Edits to a nanobody directed at a bacterial cupin domain-containing protein

Target sequence: MTGAIVEFKPGARTAWHSHPLGQTLIVTEGVGWTQVEGEPIVEFQAGDILLCPADKKHWHGATPTQGMTHVAVQEALDGKNVTWMEKVTDAQYLIGPPNG

Starting nanobody, numbered sequentially: QVQLVESGGGLVQAGGSLRLSCAVSGRSIITDIMGWFRQAPGKEREFVATIAVLLGDTLYADSVKGRFTISRDTAKNMVFLQMNSLKIEDTALYYCAVARYYRRGRPLTESTVLYWGQGTQVTVSS

Predicted complex (target, then binder):
Amino acid sequence: MTGAIVEFKPGARTAWHSHPLGQTLIVTEGVGWTQVEGEPIVEFQAGDILLCPADKKHWHGATPTQGMTHVAVQEALDGKNVTWMEKVTDAQYLIGPPNG
Amino acid sequence: QVQLVESGGGLVQAGGSLRLSCAVSGRSIITDIMGWFRQAPGKEREFVATIAVLLGDTLYADSVKGRFTISRDTAKNMVFLQMNSLKIEDTALYYCAVARYYRRGRPLTESTVLYWGQGTQVTVSS
């Protein structure tokens, strides 16, 4: 099991990536967005906990207007805990969560 | 493949106690959001309790608060529901669940559940 505290300034986000045994995000401050490939962007805030399923390509970060801090926790499989992929483009990111 | 198996249900008199267990195979629960739901005859399945296993944070439905306690044993990969001061209206099929999202201060909803158990029957008699 590995973990990190990660701080995102407004507009900042990870590249697309996956974890072989999944990833849990524990949001400690601010408001953020996450997306599993092929699914809508989900907004979350401090106090929320999100489970990203194993081997699903996803990203997470702050919103365009608010920063966010979370703890990320995942387990390694055969010494590997993450596969980094391409950057999340502004076009992908700025779609934002569905809101009616 | 992920499997959740509940046990510990049975017949108990009002005012009595039962402890439900949920054994999880096919995944570690250490970072999971675990919960209990129940379904009484003729009613929709309803939220009972949840625990964010890593941090130990818990939330209970108002109808069970102060009477039920959710807990976990990560070494055994199990979650428990201790049910005290049981009432006739607690009669239901009780389901263990793994949820995708936990919104702090809010009950789990069925739409966020990734895996369900088969359920264990709790029957409270007068």
């Amino acid at each position: 099991m590995t973990g990190a505290i990660v701080e995102f300034k407004p507009g900042a986000r990870t590249a697309w990536h996956s974890h072989p045994l999944g990833q849990t995000l524990i949001v400690t401050e601010g408001v953020g967005w996450t997306q599993v490939e092929g699914e809508p962007i989900v907004e979350f805030q401090a106090g929320d906990i999100l489970l990203c399923p194993a081997d699903k390509k996803h990203w997470h970060g702050a919103t365009p207007t608010q920063g966010m801090t979370h703890v990320a926790v995942q387990e390694a499989l055969d010494g590997k805990n993450v596969t980094w992929m391409e950057k999340v483009t502004d076009a992908q990111y700025l779609i934002g969560p569905p809101n009616g | 493949q992920v499997q959740l198996v509940e046990s510990g249900g049975g017949l108990v008199q009002a005012g009595g106690s039962l402890r439900l267990s949920c054994a999880v195979s096919g995944r570690s629960i250490i970072t999971d959001i675990m919960g209990w739901f129940r379904q009484a005859p003729g009613k929709e399945r309803e939220f009972v309790a949840t625990i964010a296993v890593l941090l130990g944070d818990t939330l209970y439905a108002d109808s069970v608060k102060g009477r039920f306690t959710i807990s976990r044993d990560t070494a055994k990969n199990m979650v428990f529901l201790q049910m005290n001061s049981l009432k006739i209206e607690d009669t239901a099929l009780y389901y263990c669940a793994v949820a995708r999202y936990y919104r702090r201060g809010r009950p789990l909803t069925e739409s966020t559940v990734l895996y369900w158990g088969q359920g264990t029957q709790v029957t409270v008699s007068s």

All structures and binding effects were predicted from modelled interfaces, not measured.

When introduced into the starting design, the first template, L114Y impaired predicted binding. Leu114 in CDR3 had grazed target Leu51, whereas tyrosine rested against target Pro53, and binder Leu55 gained contact with target Ile49. These added contacts did not explain the decline.

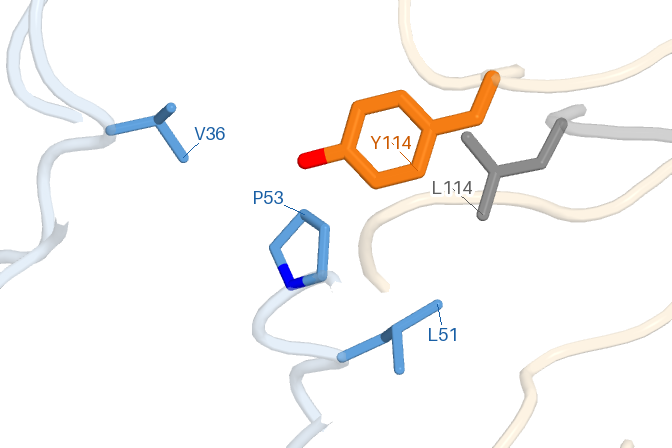
L114Y near target Val36, Leu51 and Pro53, with the old side chain gray, the new one orange and target residues blue. Only one of the repeated predictions is pictured each time, with dashes for its possible hydrogen bonds; the text follows the consensus of the predictions, so the two can differ.

For L54E with R103N, the predicted outlook was strongly negative, and no reliable pose emerged. Leu54 in CDR2 had brushed the target's nonpolar Met1, Ile26 and Val73. Arg103 in CDR3 had formed a salt bridge with target Asp48 and a hydrogen bond to the target Glu43 backbone. Either a charge beside nonpolar residues or the loss of arginine could have been responsible.

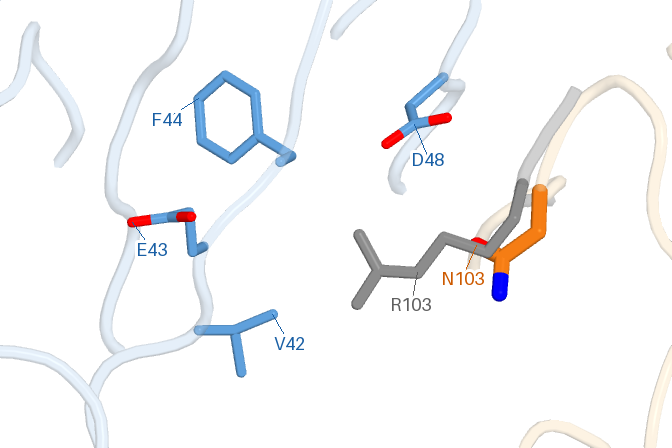
R103N near target Glu43 and Asp48.

Predicted binding by the A99K variant trailed that of the template by far. Ala99 in CDR3 had only skimmed target Leu51, yet with lysine the complex could not be modelled confidently. A long, charged side chain may have disturbed the base of the loop.

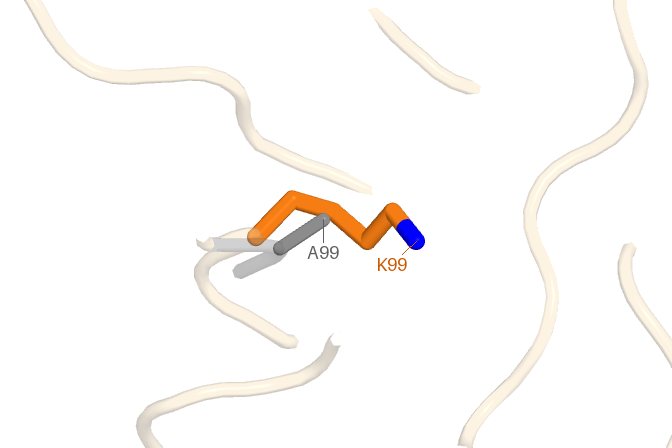
Close-up of A99K.

The binder bearing Y102E was predicted to underperform the template severely and lacked a dependable pose. Tyr102 in CDR3 had lain against target Ile49, with a hydrogen bond joining their backbones. Glutamate could in principle keep that bond, so the cost probably came from replacing an aromatic ring with a charge beside a hydrophobic residue.

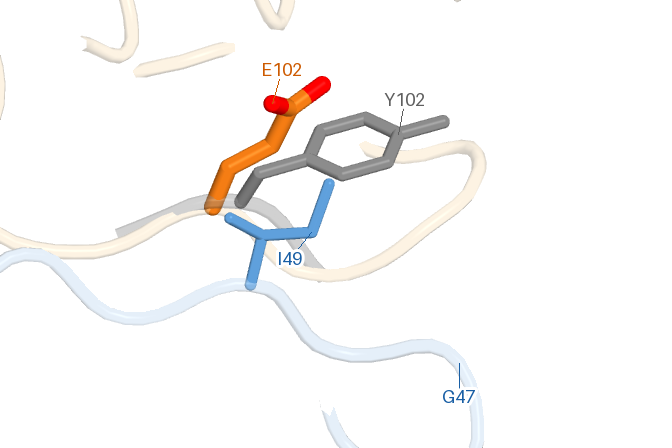
Y102E near target Gly47 and Ile49.

Introduced together, Y102N and R103G greatly impaired modelled binding, leaving the pose uncertain. The pair removed both the ring covering target Ile49 and the charge paired with target Asp48. Glycine may also have loosened CDR3, although the effects could not be separated.

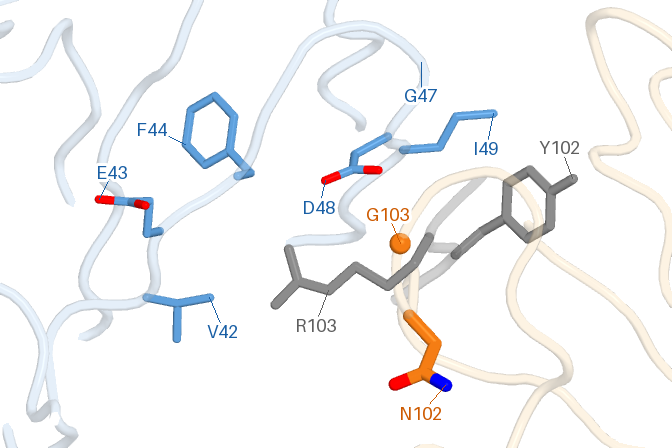
Y102N and R103G near target Glu43, Asp48 and Ile49.

The computed outlook for R100V with R103Y was very poor, with no convincing placement on the target. Arg100 in CDR3 had formed a salt bridge with target Glu39 and a backbone hydrogen bond with target Leu51. Neither replacement was charged, so the salt bridges to both Glu39 and Asp48 were forfeited.

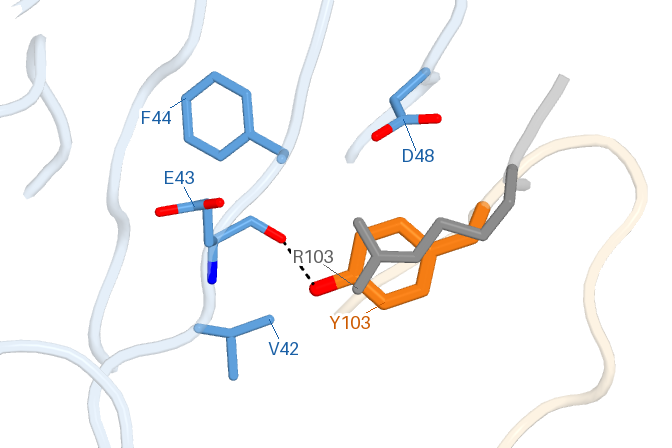
R103Y near target Glu43 and Asp48.

Predicted binding by the S28T and A52V variant surpassed that of the template, which it replaced. Thr28 in CDR1 grazed target Glu75, as serine had. Val52 in CDR2 nestled against target Ile49, which alanine had scarcely reached, while binder Thr31 lost one hydrogen bond to target Thr24. Fuller hydrophobic packing was a plausible cause, but neither edit was tested alone.

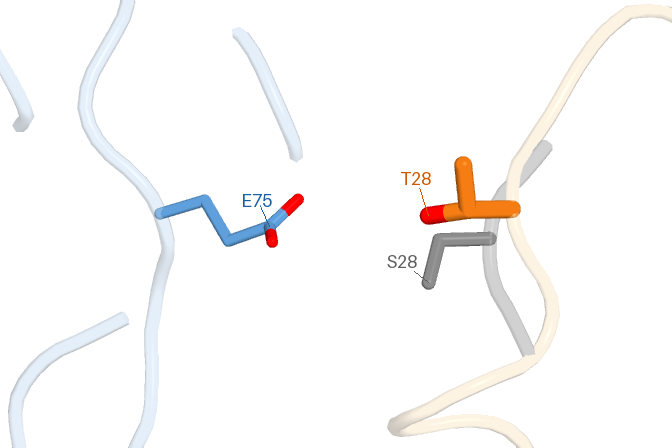
S28T near target Glu75.

The binder bearing R100L and R103K was predicted to fall far short of the template. Leu100 kept the backbone bond to target Leu51 and met target Pro53, but lost the salt bridge to Glu39. Lys103 still bonded to the target Glu43 backbone but touched Asp48 without a salt bridge. Backbone bonds and added packing apparently could not replace the two ion pairs.

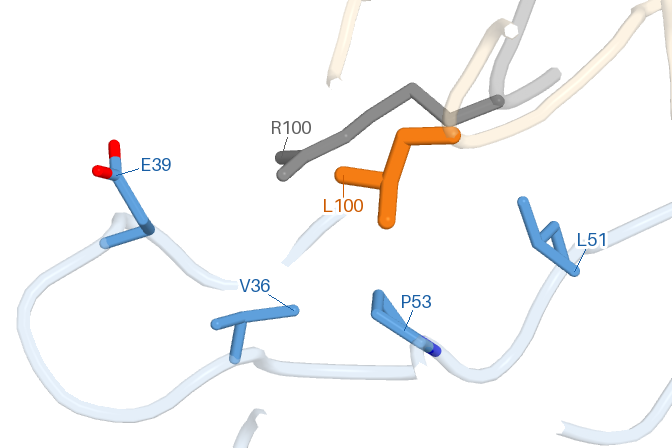
R100L near target Glu39, Leu51 and Pro53.

Introducing I33M had essentially no effect on predicted binding, and the template was retained. Ile33 in CDR1 had contacted target Ile49, and methionine reached Leu50 and Leu51 as well. Its greater flexibility may have offset the broader contact.

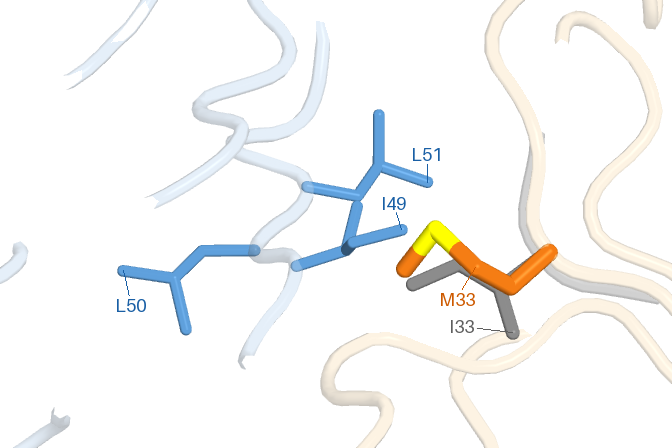
I33M near target Ile49, Leu50 and Leu51.

For R103N with R104S, the modelled outlook was sharply negative, and no trustworthy pose was found. Arg104 in CDR3 had lain against target Gly47 and hydrogen-bonded through its backbone to target Asp48. Two short, neutral residues probably served this acidic stretch poorly, not least by removing the salt bridge from binder Arg103.

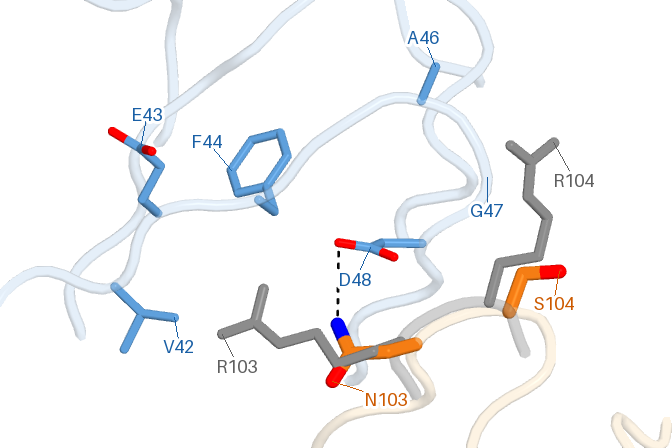
R103N and R104S near target Glu43, Gly47 and Asp48.

Computed binding by the R27D and L114F variant lagged far behind that of the template, with the pose unresolved. In the template, Arg27 in CDR1 had brushed target Leu51 and binder Leu114 had rested on target Pro53. Charge reversal facing an acidic surface could have contributed, as could a ring at position 114, where tyrosine had also fared worse.

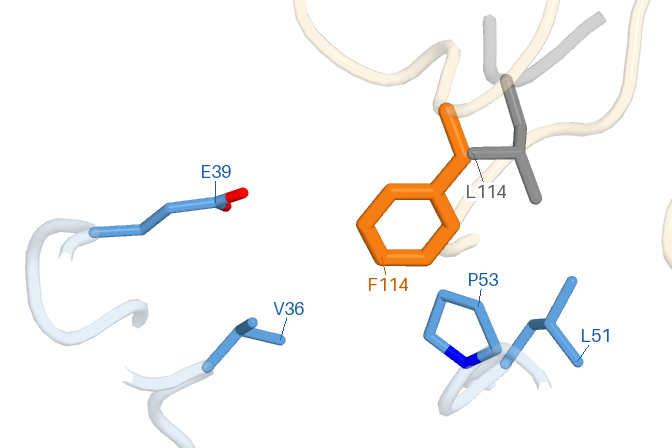
L114F near target Leu51 and Pro53.

The binder bearing L55F and R104L underperformed the template in the prediction. Phe55 in CDR2 pressed against target Ile26, which leucine had only skimmed. Leu104 bonded to the target Gly47 backbone instead of Asp48. Binder Tyr101 shifted from target Val42 to Asp48, and binder Arg103 met target Gln45 but lost its bond to Glu43. This CDR3 rearrangement may have outweighed the new packing.

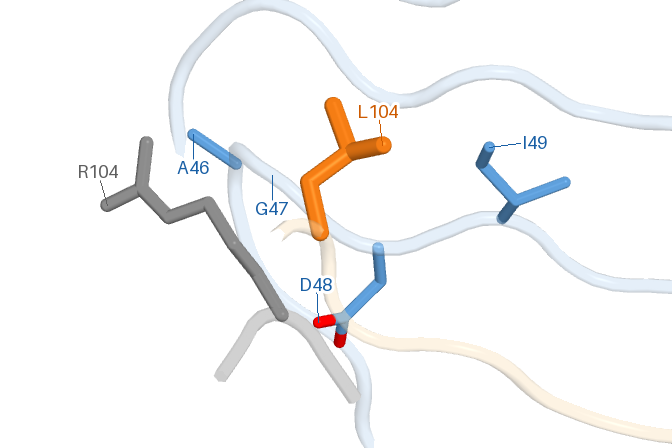
R104L near target Gly47 and Asp48.

When combined, T31D and Y102F severely weakened predicted binding and gave no credible pose. Thr31 in CDR1 had contacted target Val73 and bonded through its backbone to target Thr24. Phenylalanine preserved the ring that had covered target Ile49, making an aspartate near target Val73 and Glu75 the likelier cause, although loss of the tyrosine hydroxyl could not be excluded.

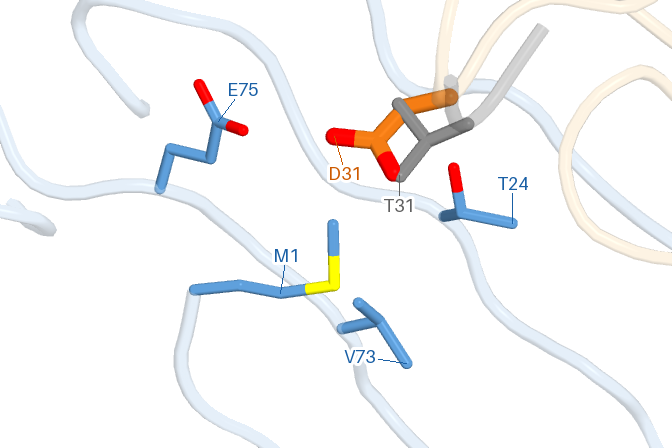
T31D near target Thr24, Val73 and Glu75.

The predicted outlook for D57I was strongly positive, and this variant became the template. Asp57 in CDR2 had made no consistent contact, and isoleucine only grazed target Ile49. So light a contact hardly explained the gain. Removing a negative charge near a hydrophobic patch on an acidic target may have mattered more.

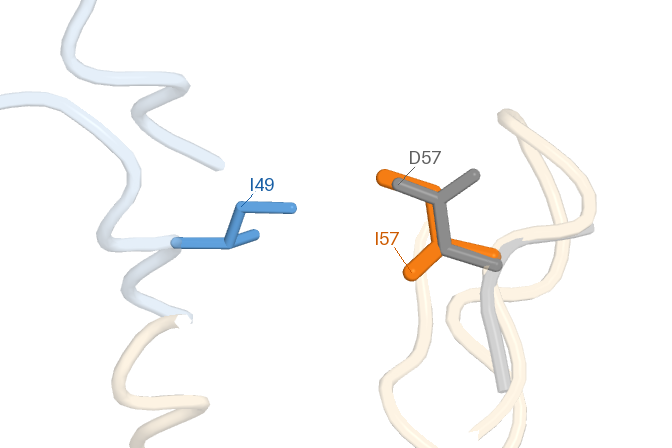
D57I near target Ile49.

Modelled binding by the V98S variant resembled that of the template, which was kept. Val98 in CDR3 had brushed target Leu51, whereas serine made no lasting contact. Binder Leu54 gained contact with target Met1 and binder Leu114 lost contact with target Pro53, changes that may have balanced out.

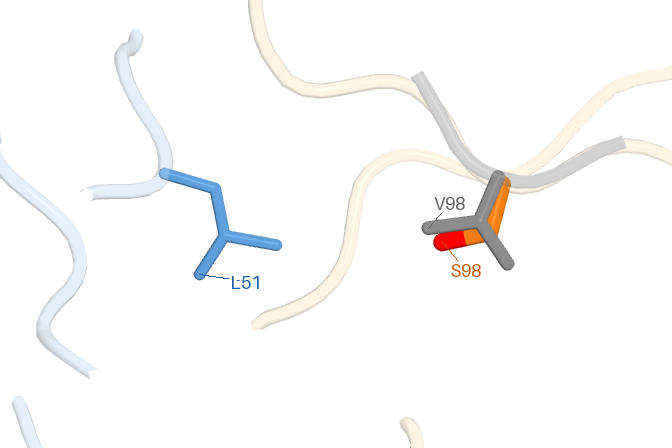
V98S near target Leu51.

The binder bearing L54N was predicted to perform far worse than the template. Leu54 had lightly touched target Ile26, while asparagine hydrogen-bonded to target Thr24. Binder Arg103 added contact with target Asp48, but binder Thr28 lost a hydrogen bond that the template made to target Glu75. As with the earlier glutamate, a polar group seemed ill suited to these largely nonpolar surroundings.

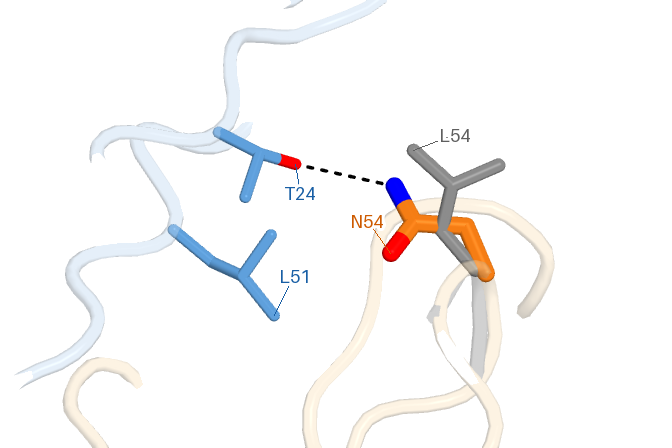
L54N near target Thr24 and Leu51.

Introduced together, L55F and A99P greatly impaired predicted binding. Leu55 sat firmly against target Ile26 in this template, but phenylalanine merely skimmed it. Pro99 grazed target Leu51, as alanine had, and binder Ile30 lost contact with target Met1. Weaker packing or a proline-constrained CDR3 could have been responsible.

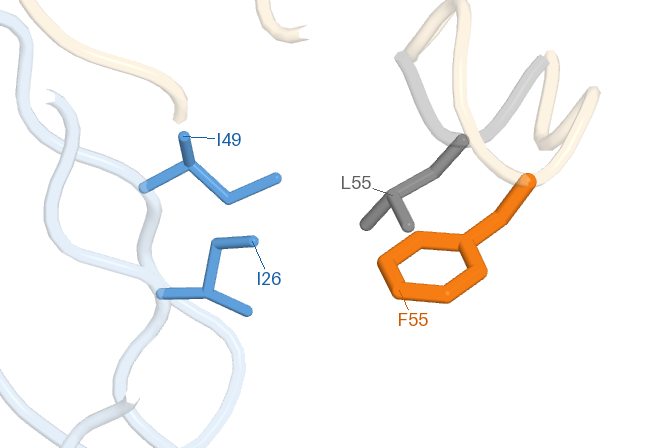
L55F near target Ile26 and Ile49.

The best design carried S28T, A52V and D57I. It had a confidently modelled interface and was predicted to bind far better than the starting nanobody.

Final sequence: QVQLVESGGGLVQAGGSLRLSCAVSGRTIITDIMGWFRQAPGKEREFVATIVVLLGITLYADSVKGRFTISRDTAKNMVFLQMNSLKIEDTALYYCAVARYYRRGRPLTESTVLYWGQGTQVTVSS

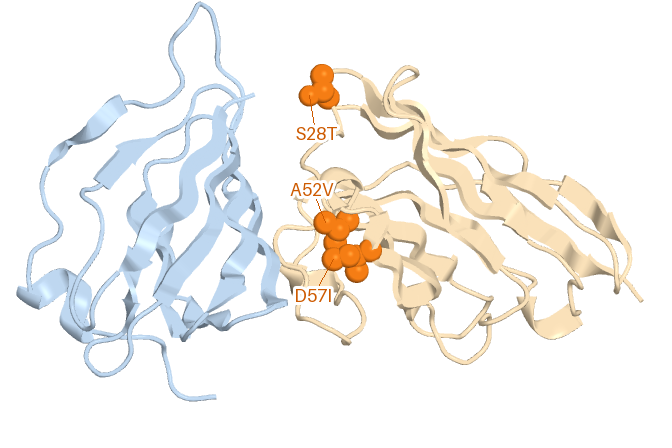
The final complex, with the target pale blue, the binder pale orange and side chains that differ from the start as orange spheres.

The predictions favored an intact CDR3 segment from Arg100 to Arg104, held by backbone hydrogen bonds along target Asp48 to Leu51. Binder Arg100 and Arg103 supplied salt bridges to target Glu39 and Asp48, while binder Tyr101 covered target Val42 and Leu50, and binder Tyr102 covered target Ile49. Every variant lacking one of the segment's arginines fared worse, although each carried a second edit.

Around this core, the predictions favored aliphatic side chains: binder Ile33, Val52 and Ile57 at or near target Ile49, binder Leu54 and Leu55 by target Ile26, binder Ile30 against target Met1, and binder Leu114 against target Leu51 and Pro53. Binder Thr28 and Thr31 added hydrogen bonds to target Glu75 and Thr24. Methionine at binder position 33 and serine at 98 were tolerated. The predictions disfavored acidic residues at binder positions 57 and 102, a polar residue at 54, lysine at 99 and tyrosine at 114, and additional contacts alone were no assurance of improvement.